Designing a minibinder against a Lactobacillaceae DUF1642 protein

The target is a DUF1642 domain-containing protein from Lactobacillaceae. Its binding site is mostly helical, with nonpolar side chains lying among polar and charged ones.

Target sequence: MFKKYYKTSAIKAEQFDGSKRMIDKYGICRYAQYGYTGPEHWEIRTNNGWVGVYAGDWIATDDNGKCWPITDDVFKQRYAELPMIPKYVAEFIKGEKEGKHPLVGAIVAAEYEKSGYWIAYHSNQFARAWLDGYQVGTDRGELN

The starting binder is a helical protein of 66 residues: SEEERKKLAKELMEAIKKLQKELAESPKDDEEKRRRLERLISTMYKALGEILKNSDPDFIEWFANQ

Its first two helices meet the target around Val104, Ile107, Glu111 and Ser123 to Leu131. All structures and binding effects here come from computer modelling, not from measurement. Each step mutates the binder and is compared with the reference, the best design up to that point.

Step 1 mutates arginine 36 to methionine and asparagine 54 to arginine, both in helix 2. The pair is predicted to strengthen binding and becomes the reference. Met36 still packs against the target's Glu111, while the salt bridge to that residue passes to the binder's Arg39. Asn54 had no steady contact, but Arg54 lies against the target's Leu131 and pairs with Asp132. That may outweigh both the nearby positive charge of Arg128 and helix 1's lost packing against Leu131.

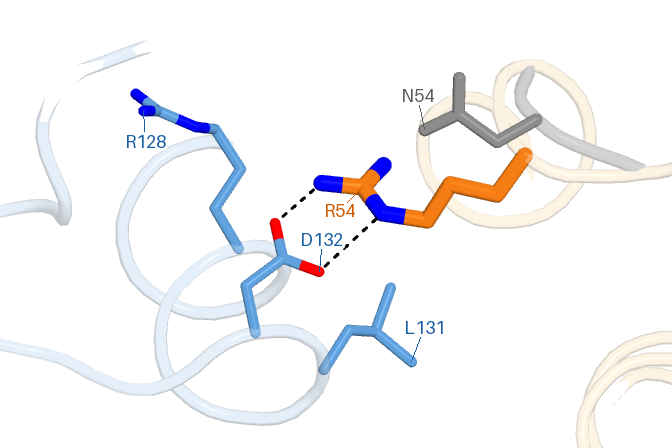
Asparagine 54 to arginine near Arg128, Leu131 and Asp132, with the old binder overlaid on the new pose (old side chain gray, new orange, target residues blue). Each close-up shows one of several predicted models, with close polar atoms joined by dashes; some don't hold up in repeat predictions, and the text doesn't count them.

Step 2 mutates methionine 36 to isoleucine and glutamate 50 to aspartate. The binder is predicted to hold the target far less firmly, and the model cannot place it reliably. In the reference, Glu50 hydrogen-bonds to the target's Asn124 and rests against Ala127 and Arg128. Aspartate may be too short for this, though branched isoleucine could also fit poorly against Glu111.

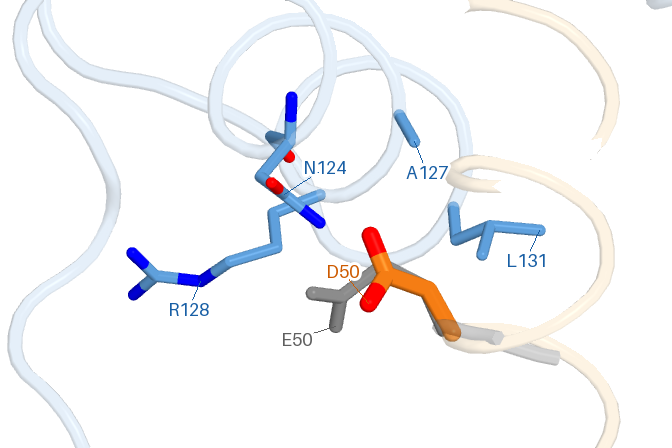
Glutamate 50 to aspartate, overlaid on the earlier pose near Asn124, Ala127, Arg128 and Leu131.

Step 3 mutates alanine 15 to phenylalanine, methionine 36 to tyrosine and arginine 54 to alanine. For predicted binding this is very harmful, and no dependable pose emerges. Ala54 cannot pair with the target's Asp132, and the two rings may crowd Val104 and Glu111.

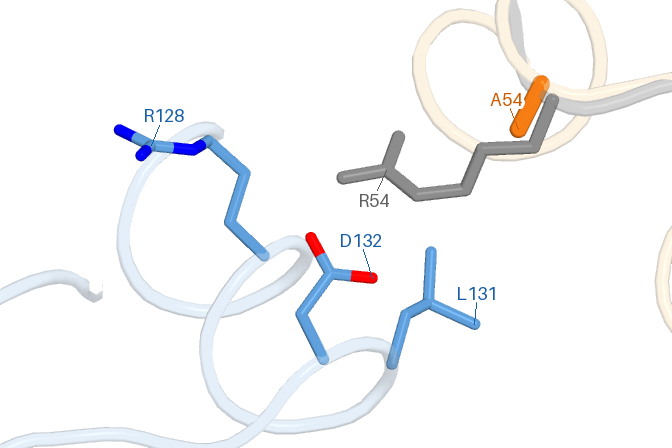
Arginine 54 to alanine, overlaid on the earlier pose near Arg128, Leu131 and Asp132.

Step 4 mutates leucine 40 to phenylalanine and alanine 47 to glycine. Computed binding is much lower, with the binder's placement uncertain. Leu40 sits against the target's Ile107, Val108 and Glu111, where a rigid ring may not fit. Ala47 only grazes the target, but glycine could loosen helix 2.

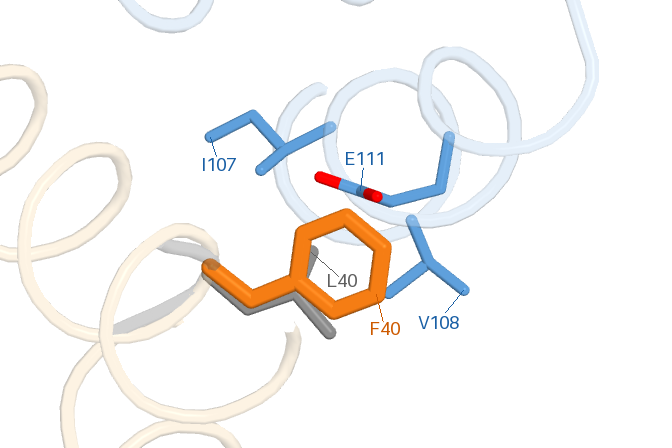
Leucine 40 to phenylalanine, overlaid on the earlier pose near Ile107, Val108 and Glu111.

Step 5 mutates lysine 46 to arginine and glutamate 50 to glutamine. The target is predicted to be engaged worse than by the reference. Both new side chains keep the old contacts, although the binder's Met44 loses touch with the target's Val104. Glutamine also gives up a negative charge beside Arg128, which may contribute.

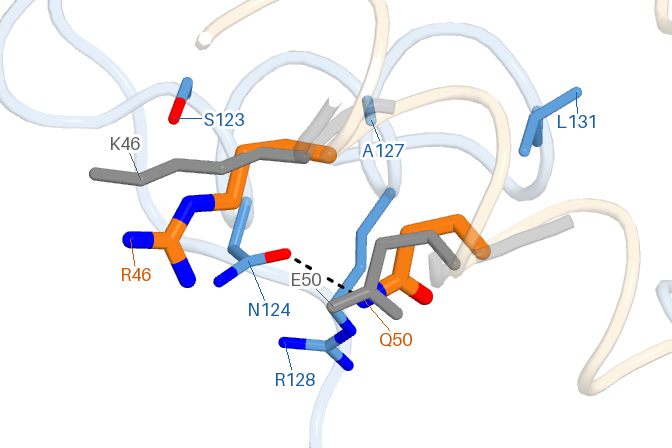
Lysine 46 to arginine and glutamate 50 to glutamine near Ser123, Asn124, Ala127 and Arg128.

Step 6 mutates leucine 40 to glutamate and glutamate 50 to arginine. In the model, the binder badly underperforms the reference and finds no convincing pose. Each mutation would put like charges together, Glu40 by the target's Glu111 and Arg50 by its Arg128.

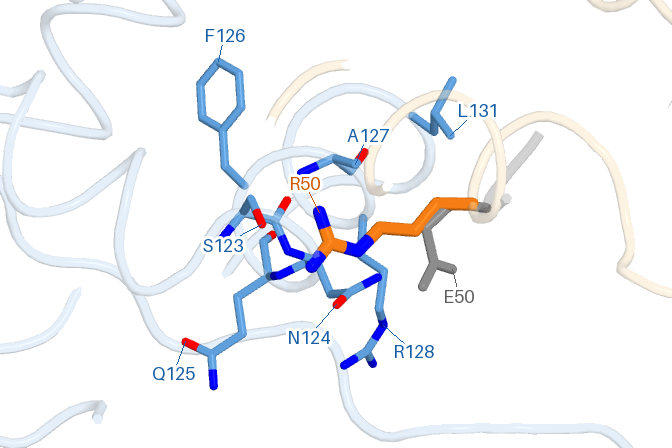
Glutamate 50 to arginine, overlaid on the earlier pose near Ser123 through Arg128 and Leu131.

Step 7 mutates methionine 44 to leucine, alanine 47 to tyrosine and glutamate 50 to valine. These are predicted to weaken binding greatly, leaving the pose unresolved. Valine cannot make the side-chain hydrogen bond to the target's Asn124, tyrosine may overfill the space by Leu103, Ile107 and Ala127, and leucine reshapes the contact with Val104 and Ile107.

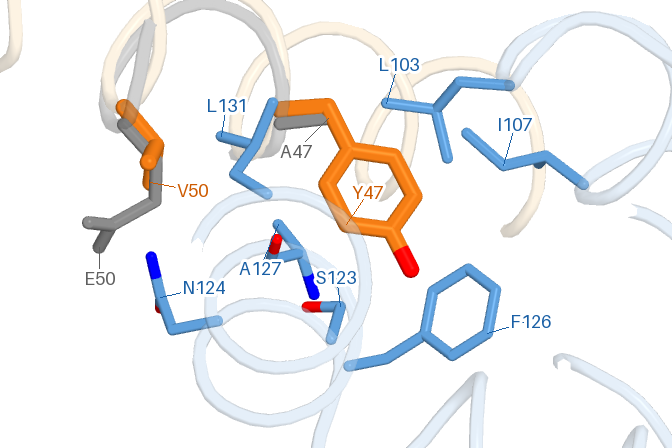
Alanine 47 to tyrosine and glutamate 50 to valine, overlaid on the earlier pose near Leu103, Ile107, Asn124 and Ala127.

Step 8 mutates leucine 8 to isoleucine and methionine 44 to glutamine. The modelled hold on the target is far looser, with no trustworthy pose. Leu8 is at the margin of the interface, whereas Met44 covers the target's Val104 and Ile107, so a polar amide on that greasy surface is the likelier cause.

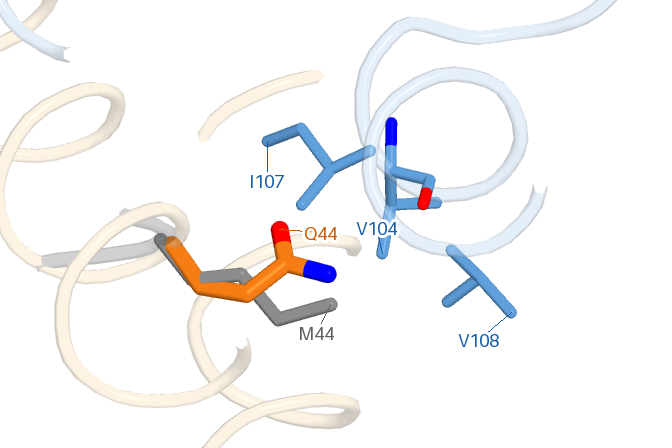
Methionine 44 to glutamine, overlaid on the earlier pose near Val104, Ile107 and Val108.

Step 9 mutates only leucine 40 to histidine. This proves very harmful to predicted binding. His40 still meets the target's Ile107 and Val108 and even hydrogen-bonds to Glu111. Elsewhere the binder gains a hydrogen bond to Ser123 and packing on Val104, while Glu50 slips off Ala127. Added hydrogen bonds apparently do not make up for replacing leucine with a polar ring on this largely nonpolar patch.

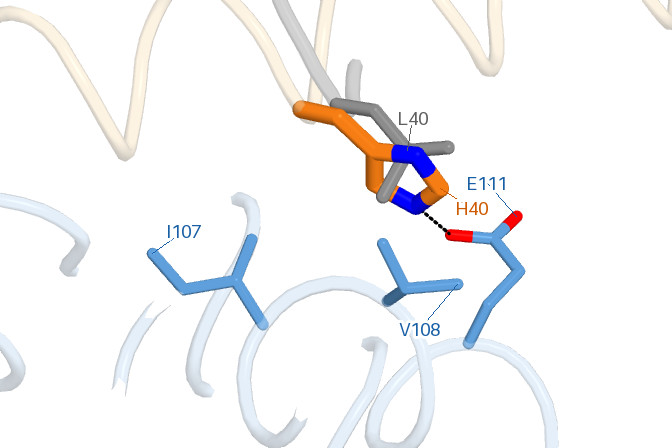
Leucine 40 to histidine near Ile107, Val108 and Glu111.

Step 10 mutates methionine 44 to tyrosine and glutamate 50 to glutamine. Expected binding is much lower, and the binder cannot be positioned with confidence. Gln50 kept its contacts in step 5, so suspicion falls on a bulky tyrosine against the target's Val104 and Ile107.

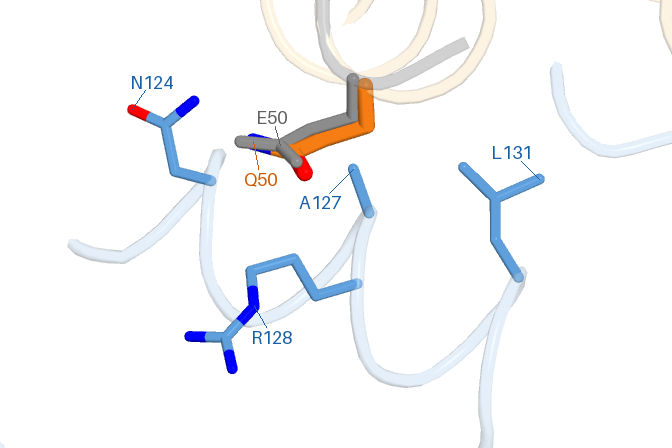
Glutamate 50 to glutamine, overlaid on the earlier pose near Asn124, Ala127, Arg128 and Leu131.

Step 11 mutates leucine 12 to proline and alanine 15 to leucine. The model has the target engaged far worse than by the reference, without a reliable pose. Both positions face the target's Val104. Proline probably disrupts helix 1, and leucine may need more room than alanine leaves.

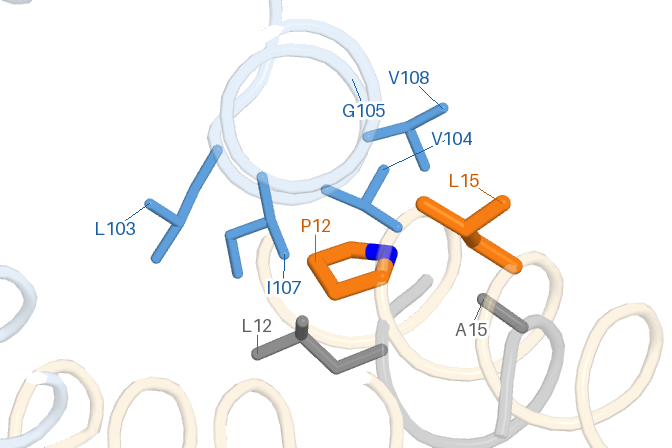
Leucine 12 to proline and alanine 15 to leucine, overlaid on the earlier pose near Leu103, Val104, Ile107 and Val108.

Step 12 mutates alanine 15 to threonine and glutamate 50 to lysine. The binder is predicted to fall far short of the reference, and its pose is in doubt. Lysine reverses the charge beside the target's Arg128, while threonine, close to Val104, suits a helix less well than alanine.

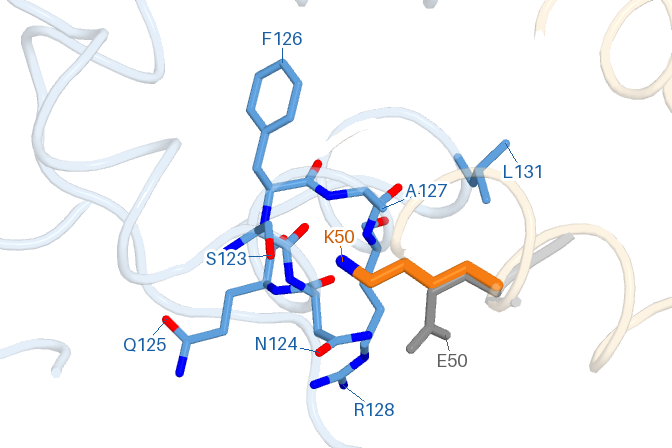
Glutamate 50 to lysine, overlaid on the earlier pose near Ser123 through Arg128 and Leu131.

Step 13 mutates leucine 8 to glutamate and methionine 44 to serine. The computed effect is much weaker binding, with no settled pose. Serine is probably too small and polar to cover the target's Val104 and Ile107, and Glu8 brings charge near Leu103 and Leu131. The design from step 1 remains the reference.

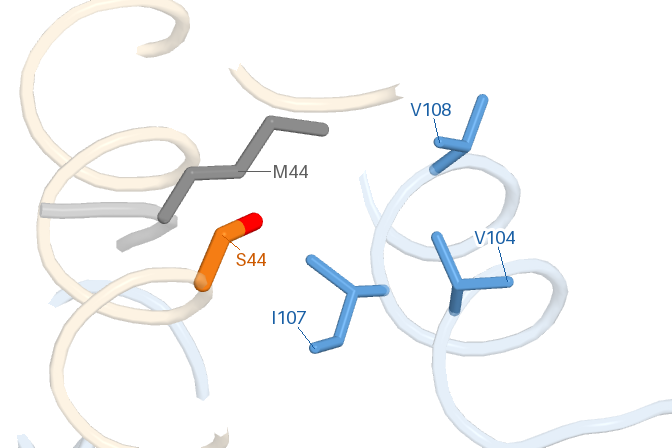
Methionine 44 to serine near Val104, Ile107 and Val108.

Step 14 mutates lysine 46 to asparagine and asparagine 65 to glutamine. The binder is predicted to hold the target more firmly, and both mutations are kept. Lys46 simply rested against the target's Ser123 and Asn124, whereas the shorter Asn46 hydrogen-bonds to Ser123 and still touches Asn124. This is the likelier source of the gain, since position 65 in helix 3 has no steady target contact before or after.

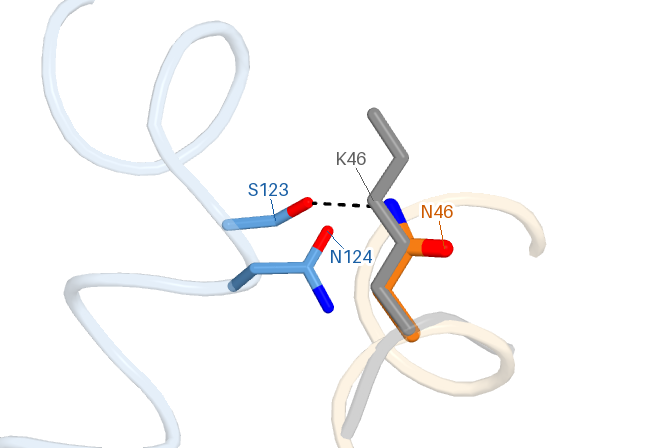
Lysine 46 to asparagine near Ser123 and Asn124.

Step 15 mutates arginine 5 to aspartate. This benefits predicted binding and is carried forward. Neither side chain contacts the target steadily, so the contacts offer no explanation. Aspartate near the start of helix 1 might favor the helix itself.

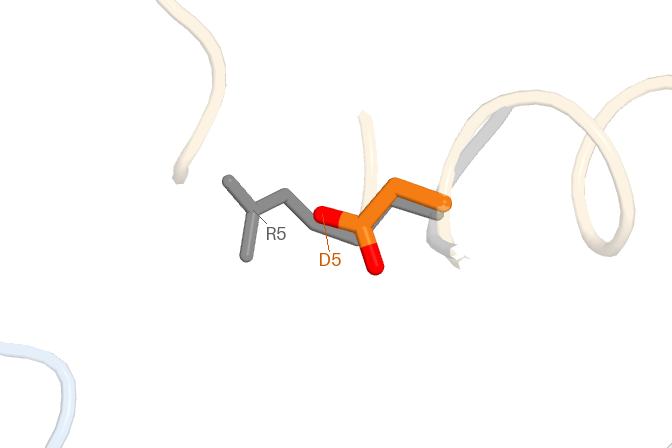
Arginine 5 to aspartate, with the old binder overlaid on the new pose and no target residue close enough to draw.

Step 16 mutates leucine 8 to asparagine, threonine 43 to valine and serine 55 to asparagine. Computed binding is higher, and this becomes the reference. Val43 keeps threonine's contacts with the target's Ile107 and Ser123 but trades a hydroxyl for a methyl, plausibly a better match for isoleucine. Asn8 stays marginal, loop position 55 loses its faint contact with Tyr6, and the binder's Glu11 now packs against Val104. No one mutation can be given the credit.

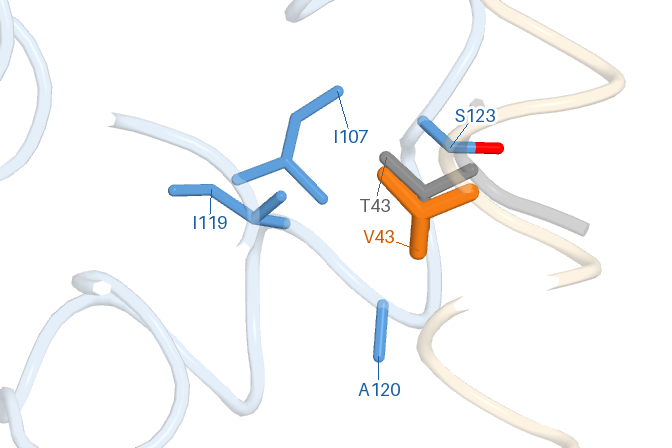
Threonine 43 to valine near Ile107, Ile119, Ala120 and Ser123.

Step 17 mutates glutamate 50 to aspartate and proline 57 to isoleucine. Predicted engagement is far worse than the reference's, and the pose is unreliable. Pro57 has no steady target contact, though it may shape the start of helix 3. As in step 2, aspartate may not reach the target's Asn124 and Arg128.

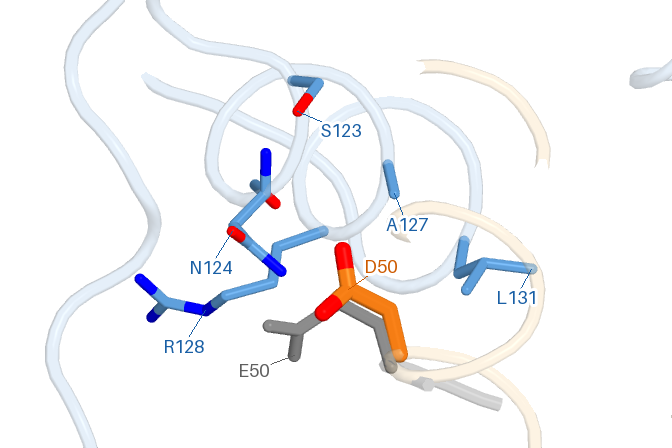
Glutamate 50 to aspartate, overlaid on the earlier pose near Ser123, Asn124, Ala127 and Arg128.

Step 18 mutates leucine 40 to alanine, asparagine 46 to lysine and arginine 54 to asparagine. The modelled binder greatly underperforms the reference and cannot be placed securely. Ala40 would cover less of the target's Ile107 and Val108, while the two reversions probably forfeit the hydrogen bond to Ser123 and the salt bridge to Asp132.

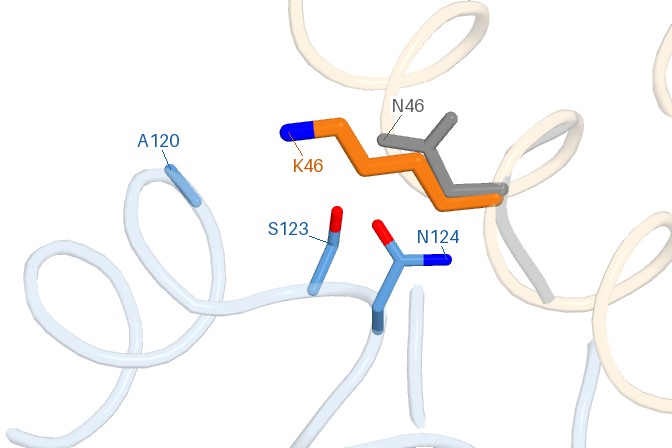
Asparagine 46 to lysine, overlaid on the earlier pose near Ala120, Ser123 and Asn124.

The best design overall comes from step 16 and carries the mutations of steps 1, 14, 15 and 16. It is predicted to bind far better than the start, with a confidently modelled interface.

Final sequence: SEEEDKKNAKELMEAIKKLQKELAESPKDDEEKRRMLERLISVMYNALGEILKRNDPDFIEWFAQQ

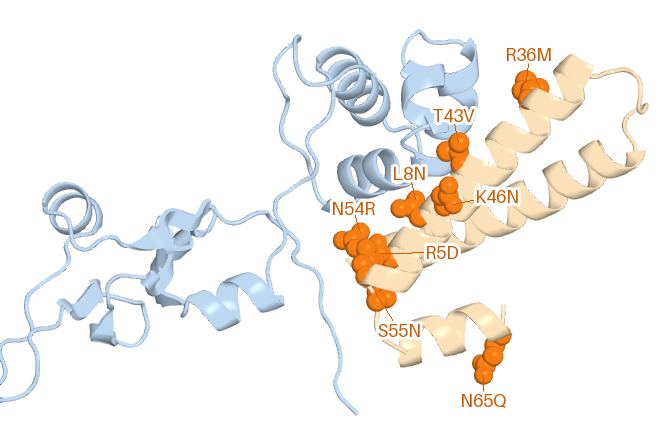
The final complex, with the target pale blue, the binder pale orange and side chains that differ from the start as orange spheres.

For this target, the predictions favor a binder whose helix 2 carries most of the interface. Nonpolar, non-aromatic side chains cover the target's Val104, Ile107 and Val108: Leu40, Val43 and Met44, helped by Leu12 from helix 1. At one end, the binder's Met36 and Arg39 offer packing and positive charge to Glu111. Further along, Asn46 supplies a short amide for Ser123, and Glu50 a long acidic side chain for Asn124 and Arg128. Ile51 rests against Leu131, and Arg54 reaches Asp132 while packing against Tyr6 and Leu131.

The predictions disfavor rings or polar groups at binder positions 40 and 44, larger residues at 15 and 47, proline within helix 1, and shortening, neutralizing or reversing the charge of Glu50. Of these, only histidine at position 40 is tested alone, and the rest are inferred from combined mutations.